# A nanobody against ribosomal protein uL23

Our target is the archaeal large ribosomal subunit protein uL23.

Target sequence: MALIKYPITTEKAIGMIELQNKIVFVVDKSATKPGVKEEVEKTFGVKVAQVNILITPKGQKRAYVKLAKGFSADEVAAKMGVA

Starting nanobody, numbered sequentially along the chain: QVQLVESGGGLVRTGGSLRLSCAASGSISRMKFMKWYRQAPGLQREWIATIFLNGFPDYASSVEGRFTGSRENEETVYLYLNNLEPEDTAVYYCEVIDISRMETYWGQGTQVTVSS

Every structure and binding effect you meet here comes from computation, and none has been measured.

## From CDR3 across to CDR2

Our first trial puts M102E in the binder's CDR3, and predicted affinity rises over the starting design. The methionine rests against target Y6 and I8. Glutamate stays against Y6, hydrogen bonds to Y6 and Q60, and forms a salt bridge with R62. This patch of the target offers hydrogen-bond donors and a positive charge, which probably suit a carboxylate better than a greasy chain. The variant becomes the parent, meaning the best design so far, on which we build.

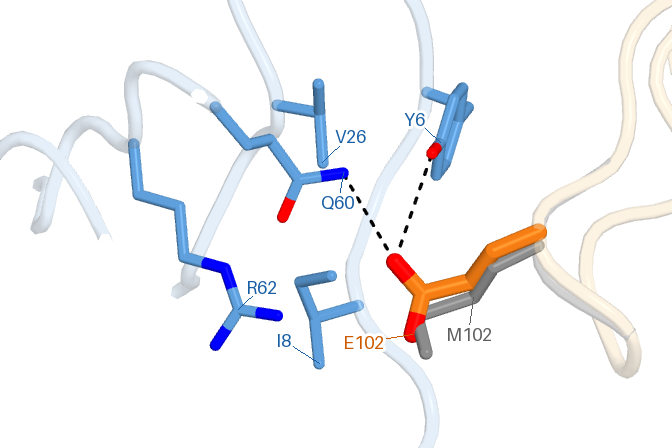
M102E beside target Y6, I8, Q60 and R62, with the old side chain gray, the new one orange and target residues blue. Each close-up shows one of several predicted models, with close polar atoms joined by dashes; the discussion ignores those that don't recur across predictions.

Next comes F33D in CDR1, which is predicted to leave a far poorer binder than the parent. The phenylalanine lies against target Y6, P7 and M80, a largely nonpolar surface. With aspartate, the binder cannot be placed reliably, so we have no new contacts to read. Plausibly, we have removed a broad ring and asked a charge to sit where it has no partner.

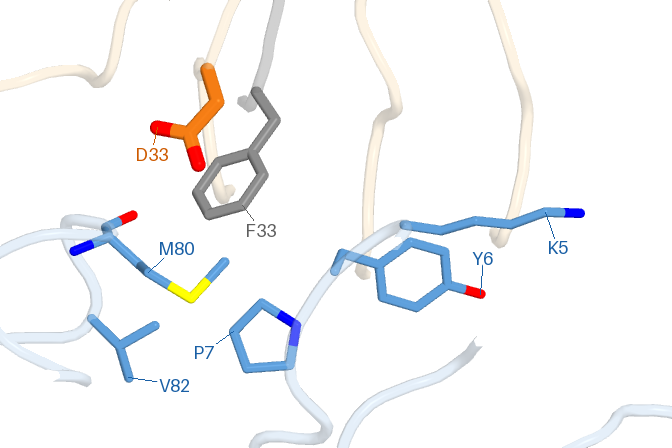
F33D with target Y6, P7 and M80.

If you make F52Y, D58N and Y59E in CDR2 together with I97F in CDR3, predicted binding goes down sharply. In the parent, F52 nestles among target M1, T43, F44 and M80, while D58 hydrogen bonds to T43 and the M1 backbone. Binder I97 touches target Y6, and Y59 has no steady partner. The variant yields no trustworthy complex, and we cannot single out a culprit.

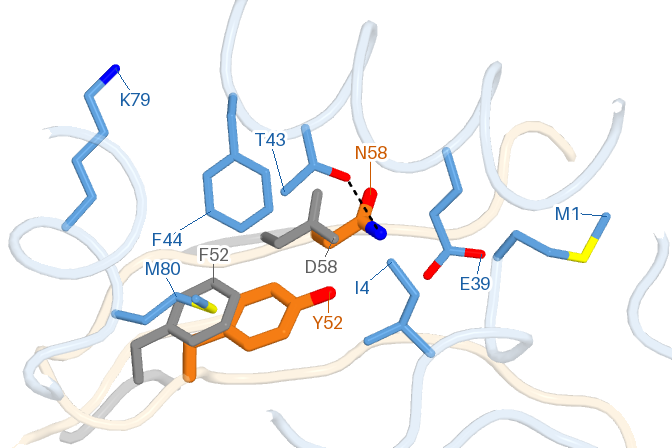
F52Y and D58N near target M1, T43, F44 and M80.

For I97L, the prediction is binding much weaker than the parent's. Both isomers touch target Y6, but elsewhere binder I99 loses target P7, and binder E102 loses its hydrogen bond to Q60. Moving the branch one carbon farther from the backbone may shift how CDR3 sits.

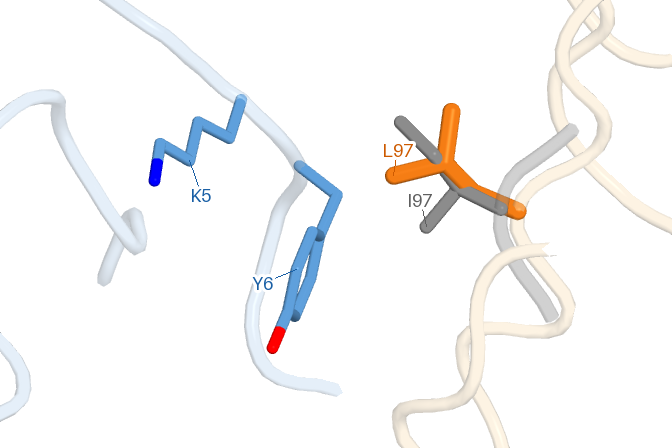
I97L beside target K5 and Y6.

For this binder, combining F33L, F52G, L53T and F56L is predicted to hinder binding severely. Both rings that meet target M80 disappear. The other substitutions affect L53, which shares a backbone hydrogen bond with M80, and F56, which only grazes target T43 and K79. No dependable pose emerges. Lost aromatic surface is a reasonable suspect, though nothing here isolates it.

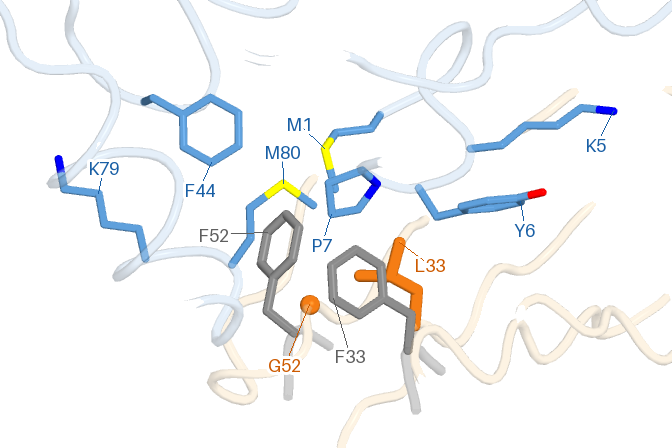
F33L and F52G among target Y6, P7, F44 and M80.

Now we examine N54D in CDR2, and the computed result is a loss relative to the parent. Asparagine hydrogen bonds to the backbone of target A78 and K79 and lies against G81. Aspartate merely brushes K79, presumably because it lacks the amide hydrogens to donate to backbone carbonyls. Binder K32 picks up target G81 and F52 picks up K79, apparently without making up the difference.

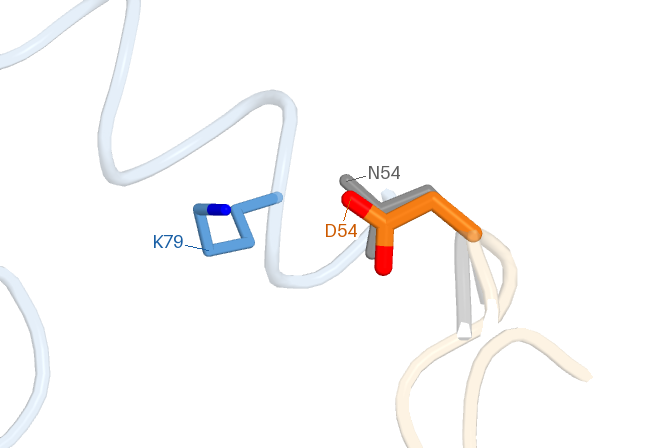
N54D near target K79, with the old binder laid onto the new pose.

## Two approaches to target Y6

With E102L on the binder, predicted affinity falls far below the parent's. Leucine still leans on target Y6, but the hydrogen bonds to Y6 and Q60 and the salt bridge to R62 are gone. Nonpolar contact alone seems a poor replacement for those interactions.

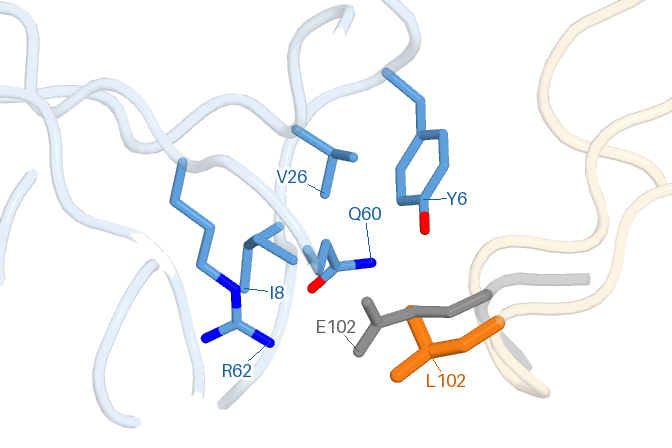
E102L with target Y6, Q60 and R62.

At the same position, E102V is predicted to leave a poorer binder than the parent. Valine gives up the same polar interactions and hardly reaches target Y6, while binder I99 slips off target T9. The contacts do not explain why this costs less than leucine. Still, methionine, leucine and valine all trail glutamate, which points to its polar end.

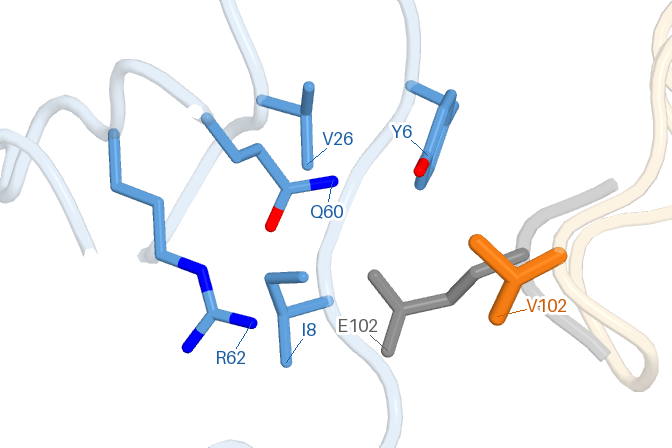
E102V with target Y6, Q60 and R62.

Make F33W, F52W and D58T together, and modelled binding drops a long way. We have enlarged both rings around target M80 and replaced the aspartate that bonds to target M1 and T43. Crowding is possible, but the complex is too uncertain for us to inspect.

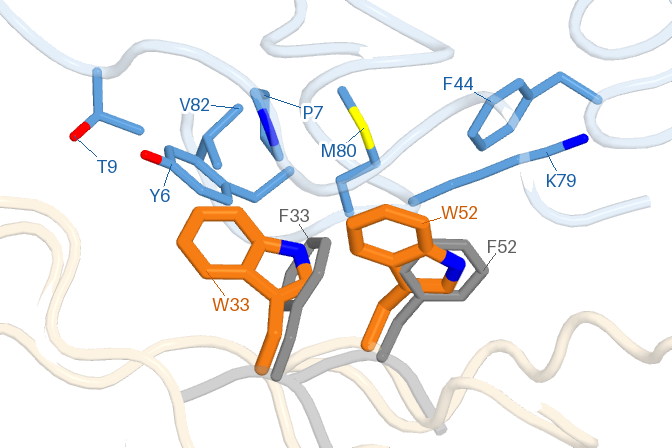
F33W and F52W near target Y6, P7, F44 and M80.

Take F33W alone, and the prediction is binding about level with the parent's. Tryptophan keeps target Y6, P7 and M80, reaches M1 and K5, and hydrogen bonds to the M80 backbone. The added contacts bring no clear gain, so we keep phenylalanine. We can also infer that the previous loss needed F52W, D58T or both, possibly in combination with this ring.

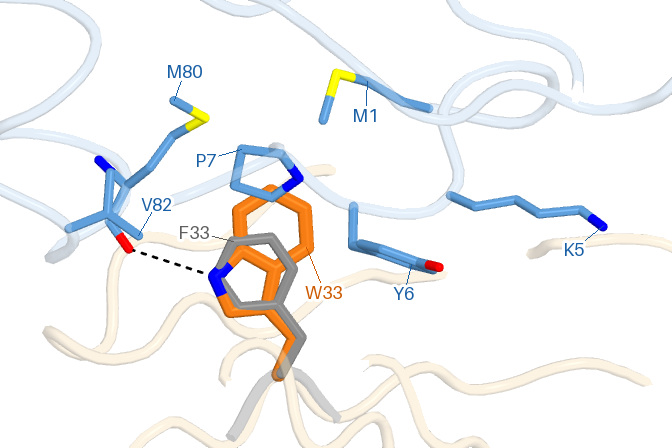
F33W with target M1, K5, Y6, P7 and M80.

## The loops around the aromatic centre

The set L53V, D58S and I97V is predicted to help binding. Binder V53 preserves leucine's backbone hydrogen bond with target M80 and its contact with G81, and V97 still meets target Y6. However, S58 gives up aspartate's hydrogen bonds and only skims target T43, while binder I99 loses T9.

The contacts therefore do not explain the gain, and no one substitution earns the credit. We do learn that the D58 hydrogen bonds are dispensable in this setting. All three substitutions go into the new parent.

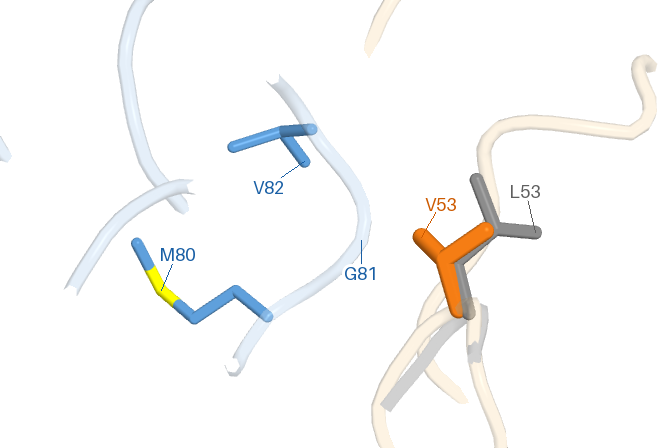
L53V beside target M80, G81 and V82.

We next examine M31N, N54D, F56S and I99L together, and the predicted result is a gain over the parent. In CDR3, I99 makes only glancing contacts, whereas L99 settles against target Y6, P7 and T9 and hydrogen bonds to T9 through its backbone. In CDR2, S56 replaces a loosely engaged ring with a hydrogen bond to target K79. Binder N31 gives up methionine's contact with target V82, and D54 again loses asparagine's bonds to the target backbone.

The neighbours adjust too. Binder F33 and T50 gain target M1, F52 gains K79, and V53 leaves G81 and moves its backbone bond from M80 to K79. Notice that N54D, unfavorable alone in an earlier parent, is either tolerated or outweighed here. We carry all four forward, without knowing each one's share.

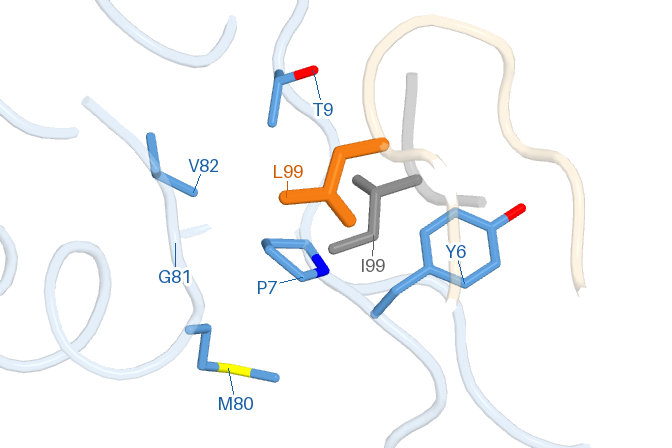
I99L with target Y6, P7 and T9.

With L99A on the binder, predicted affinity decreases relative to this parent. Alanine keeps the backbone bond to target T9 and the contact with P7, but no longer lies against Y6 or T9. Binder E102 loses its hydrogen bonds to Y6 and Q60, and T50 loses target M1, although binder T104 gains Y6. Leucine's bulk may both cover the surface and help position CDR3.

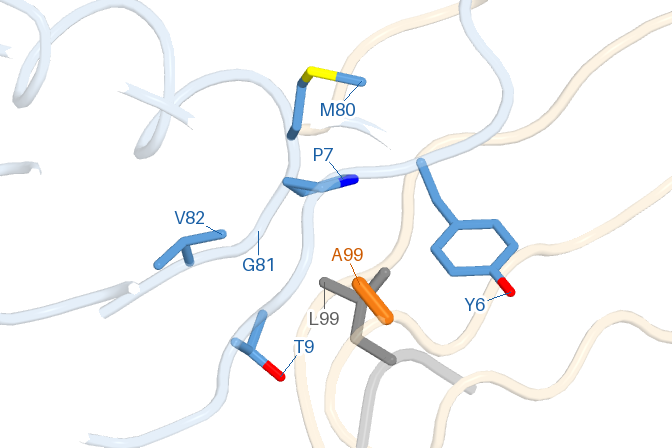
L99A with target Y6, P7 and T9.

Against the parent, V97Q is predicted to leave a poorer binder. Glutamine touches target Y6 as valine does, but adds no hydrogen bond to the target, and binder F33 loses target M1. Taken with the earlier leucine, this suggests a preference for a compact side chain branched near the backbone.

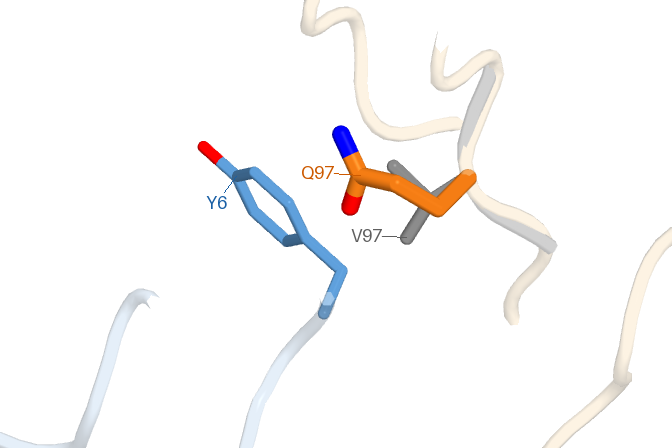
V97Q beside target Y6.

## The surface around target M80

If you make T50S, F52Y and V53A in CDR2, predicted binding goes down steeply. Binder S50 trades nonpolar contact with target M1 for a hydrogen bond to its backbone. Y52 keeps target M1, T43, F44 and K79 but loses M80. A53 retains the backbone bond to K79 while giving up valine's snug contact with K79 and M80. Binder F33 also lifts away from target Y6 and P7. The nonpolar centre appears to loosen, though we cannot say which substitution drives that.

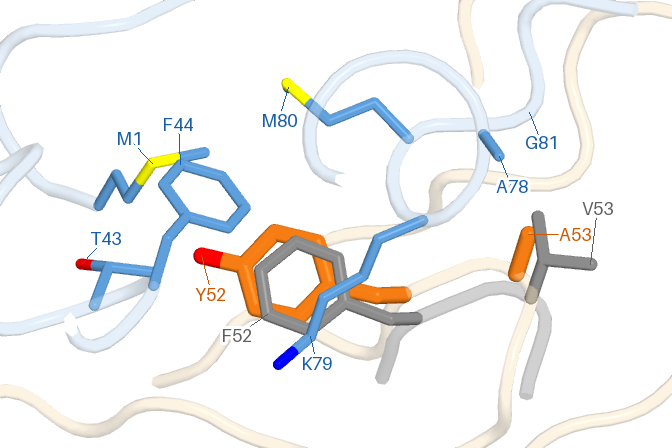
F52Y and V53A among target M1, T43, F44, K79 and M80.

For N31K, F33W, S58N and L99F together, the prediction is binding greatly weakened relative to the parent. Locally, things look richer. W33 adds target I4, K5 and a hydrogen bond to the M80 backbone. N58 bonds to the target M1 backbone, F99 spreads to target G81 and V82, and K31 stays peripheral. But F99 lacks leucine's backbone bond to T9, binder K35 loses its bond to the target I4 backbone, T50 loses M1, and F52 loses M80. The larger side chains may be displacing their neighbours.

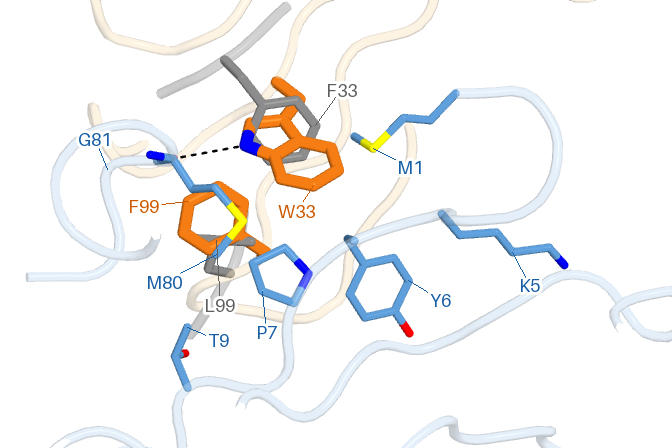
F33W and L99F with target Y6, P7, T9 and M80.

In this parent, F33W by itself is predicted to hinder binding badly. Tryptophan again adds target I4, K5 and the M80 backbone bond, and binder T50 and F52 again lose M1 and M80, respectively. Binder V53 gains target G81 but loses its backbone bond to K79.

This substitution alone is thus enough for a large loss, yet earlier it was about neutral. A likely reading is that the intervening substitutions have rearranged the interface, leaving less room for the bigger ring.

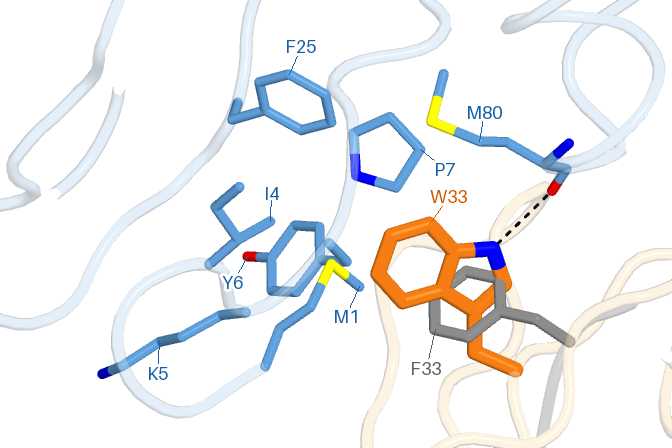
F33W with target M1, I4, K5, Y6, P7 and M80.

We now examine F33I, F52G, L99F and E102Q, and the computed result is a heavy loss. The set removes both central rings, enlarges the residue over target P7 and T9, and neutralizes the glutamate that bonds to target Y6 and Q60. No credible binding arrangement is found, so the individual effects remain unknown.

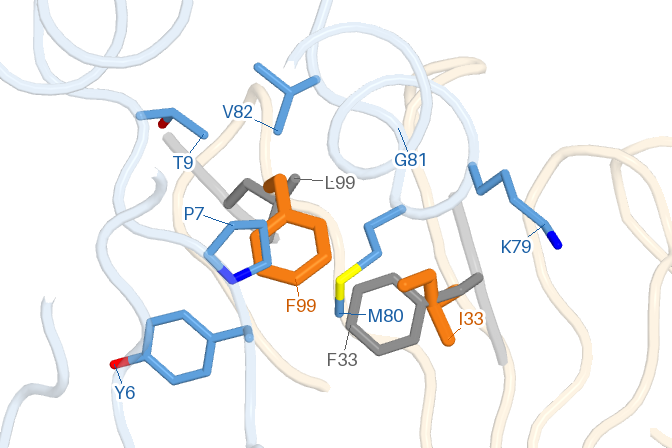
L99F and F33I near target Y6, P7, T9 and M80, with the variant laid onto the earlier design's pose.

With F33H, F52L and E102D on the binder, predicted affinity is far lower than the parent's. H33 hydrogen bonds to the backbone of target K5 and M80 but loses M1 and P7. L52 keeps only target F44 and K79. The shorter D102 holds Y6 but misses Q60, and binder S56 loses its bond to target K79. The new hydrogen bonds seem not to repay the lost coverage and reach.

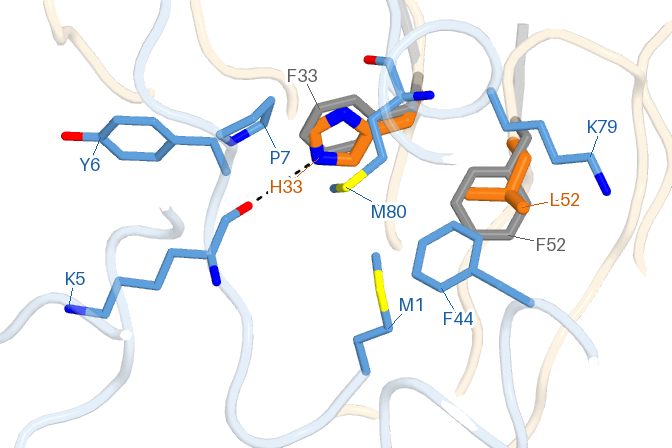
F33H and F52L among target M1, K5, Y6, F44 and M80.

## What uL23 asks of a binder

Our best design carries M31N, L53V, N54D, F56S, D58S, I97V, I99L and M102E. It is predicted to bind far better than the starting nanobody, with a confidently modelled interface.

Its sequence is: QVQLVESGGGLVRTGGSLRLSCAASGSISRNKFMKWYRQAPGLQREWIATIFVDGSPSYASSVEGRFTGSRENEETVYLYLNNLEPEDTAVYYCEVVDLSREETYWGQGTQVTVSS

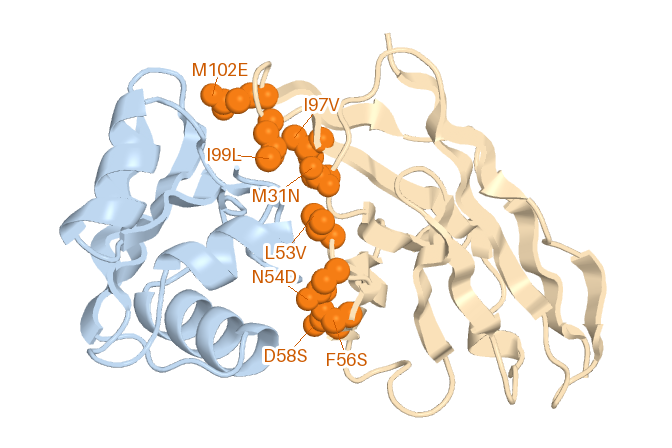
The whole final complex, with the target pale blue, the binder pale orange and side chains that differ from the start shown as orange spheres.

At the centre, the predictions favor phenylalanine at binder positions 33 and 52. F33 covers target M1, Y6, P7 and M80, while F52 covers M1, T43, F44, K79 and M80. The case for F52 is less direct, since it is only ever replaced alongside other residues.

In CDR3, they favor a compact, branched residue such as valine at 97 against target Y6, and leucine at 99 over Y6, P7 and T9. Position 102 suits glutamate, polar and long enough to bond to both Y6 and Q60.

Around these, binder V53 and S56 hydrogen bond to target K79, and T50 and framework W47 rest on target M1. Binder K35, never varied, bonds to the backbone of target I4 and K5.

The predictions argue against aspartate at 33, tryptophan there in the final setting, leucine or glutamine at 97, alanine at 99, and nonpolar side chains at 102. They favor side chains that fit without dislodging their neighbours, so judge each substitution by the whole interface and in the parent you actually have.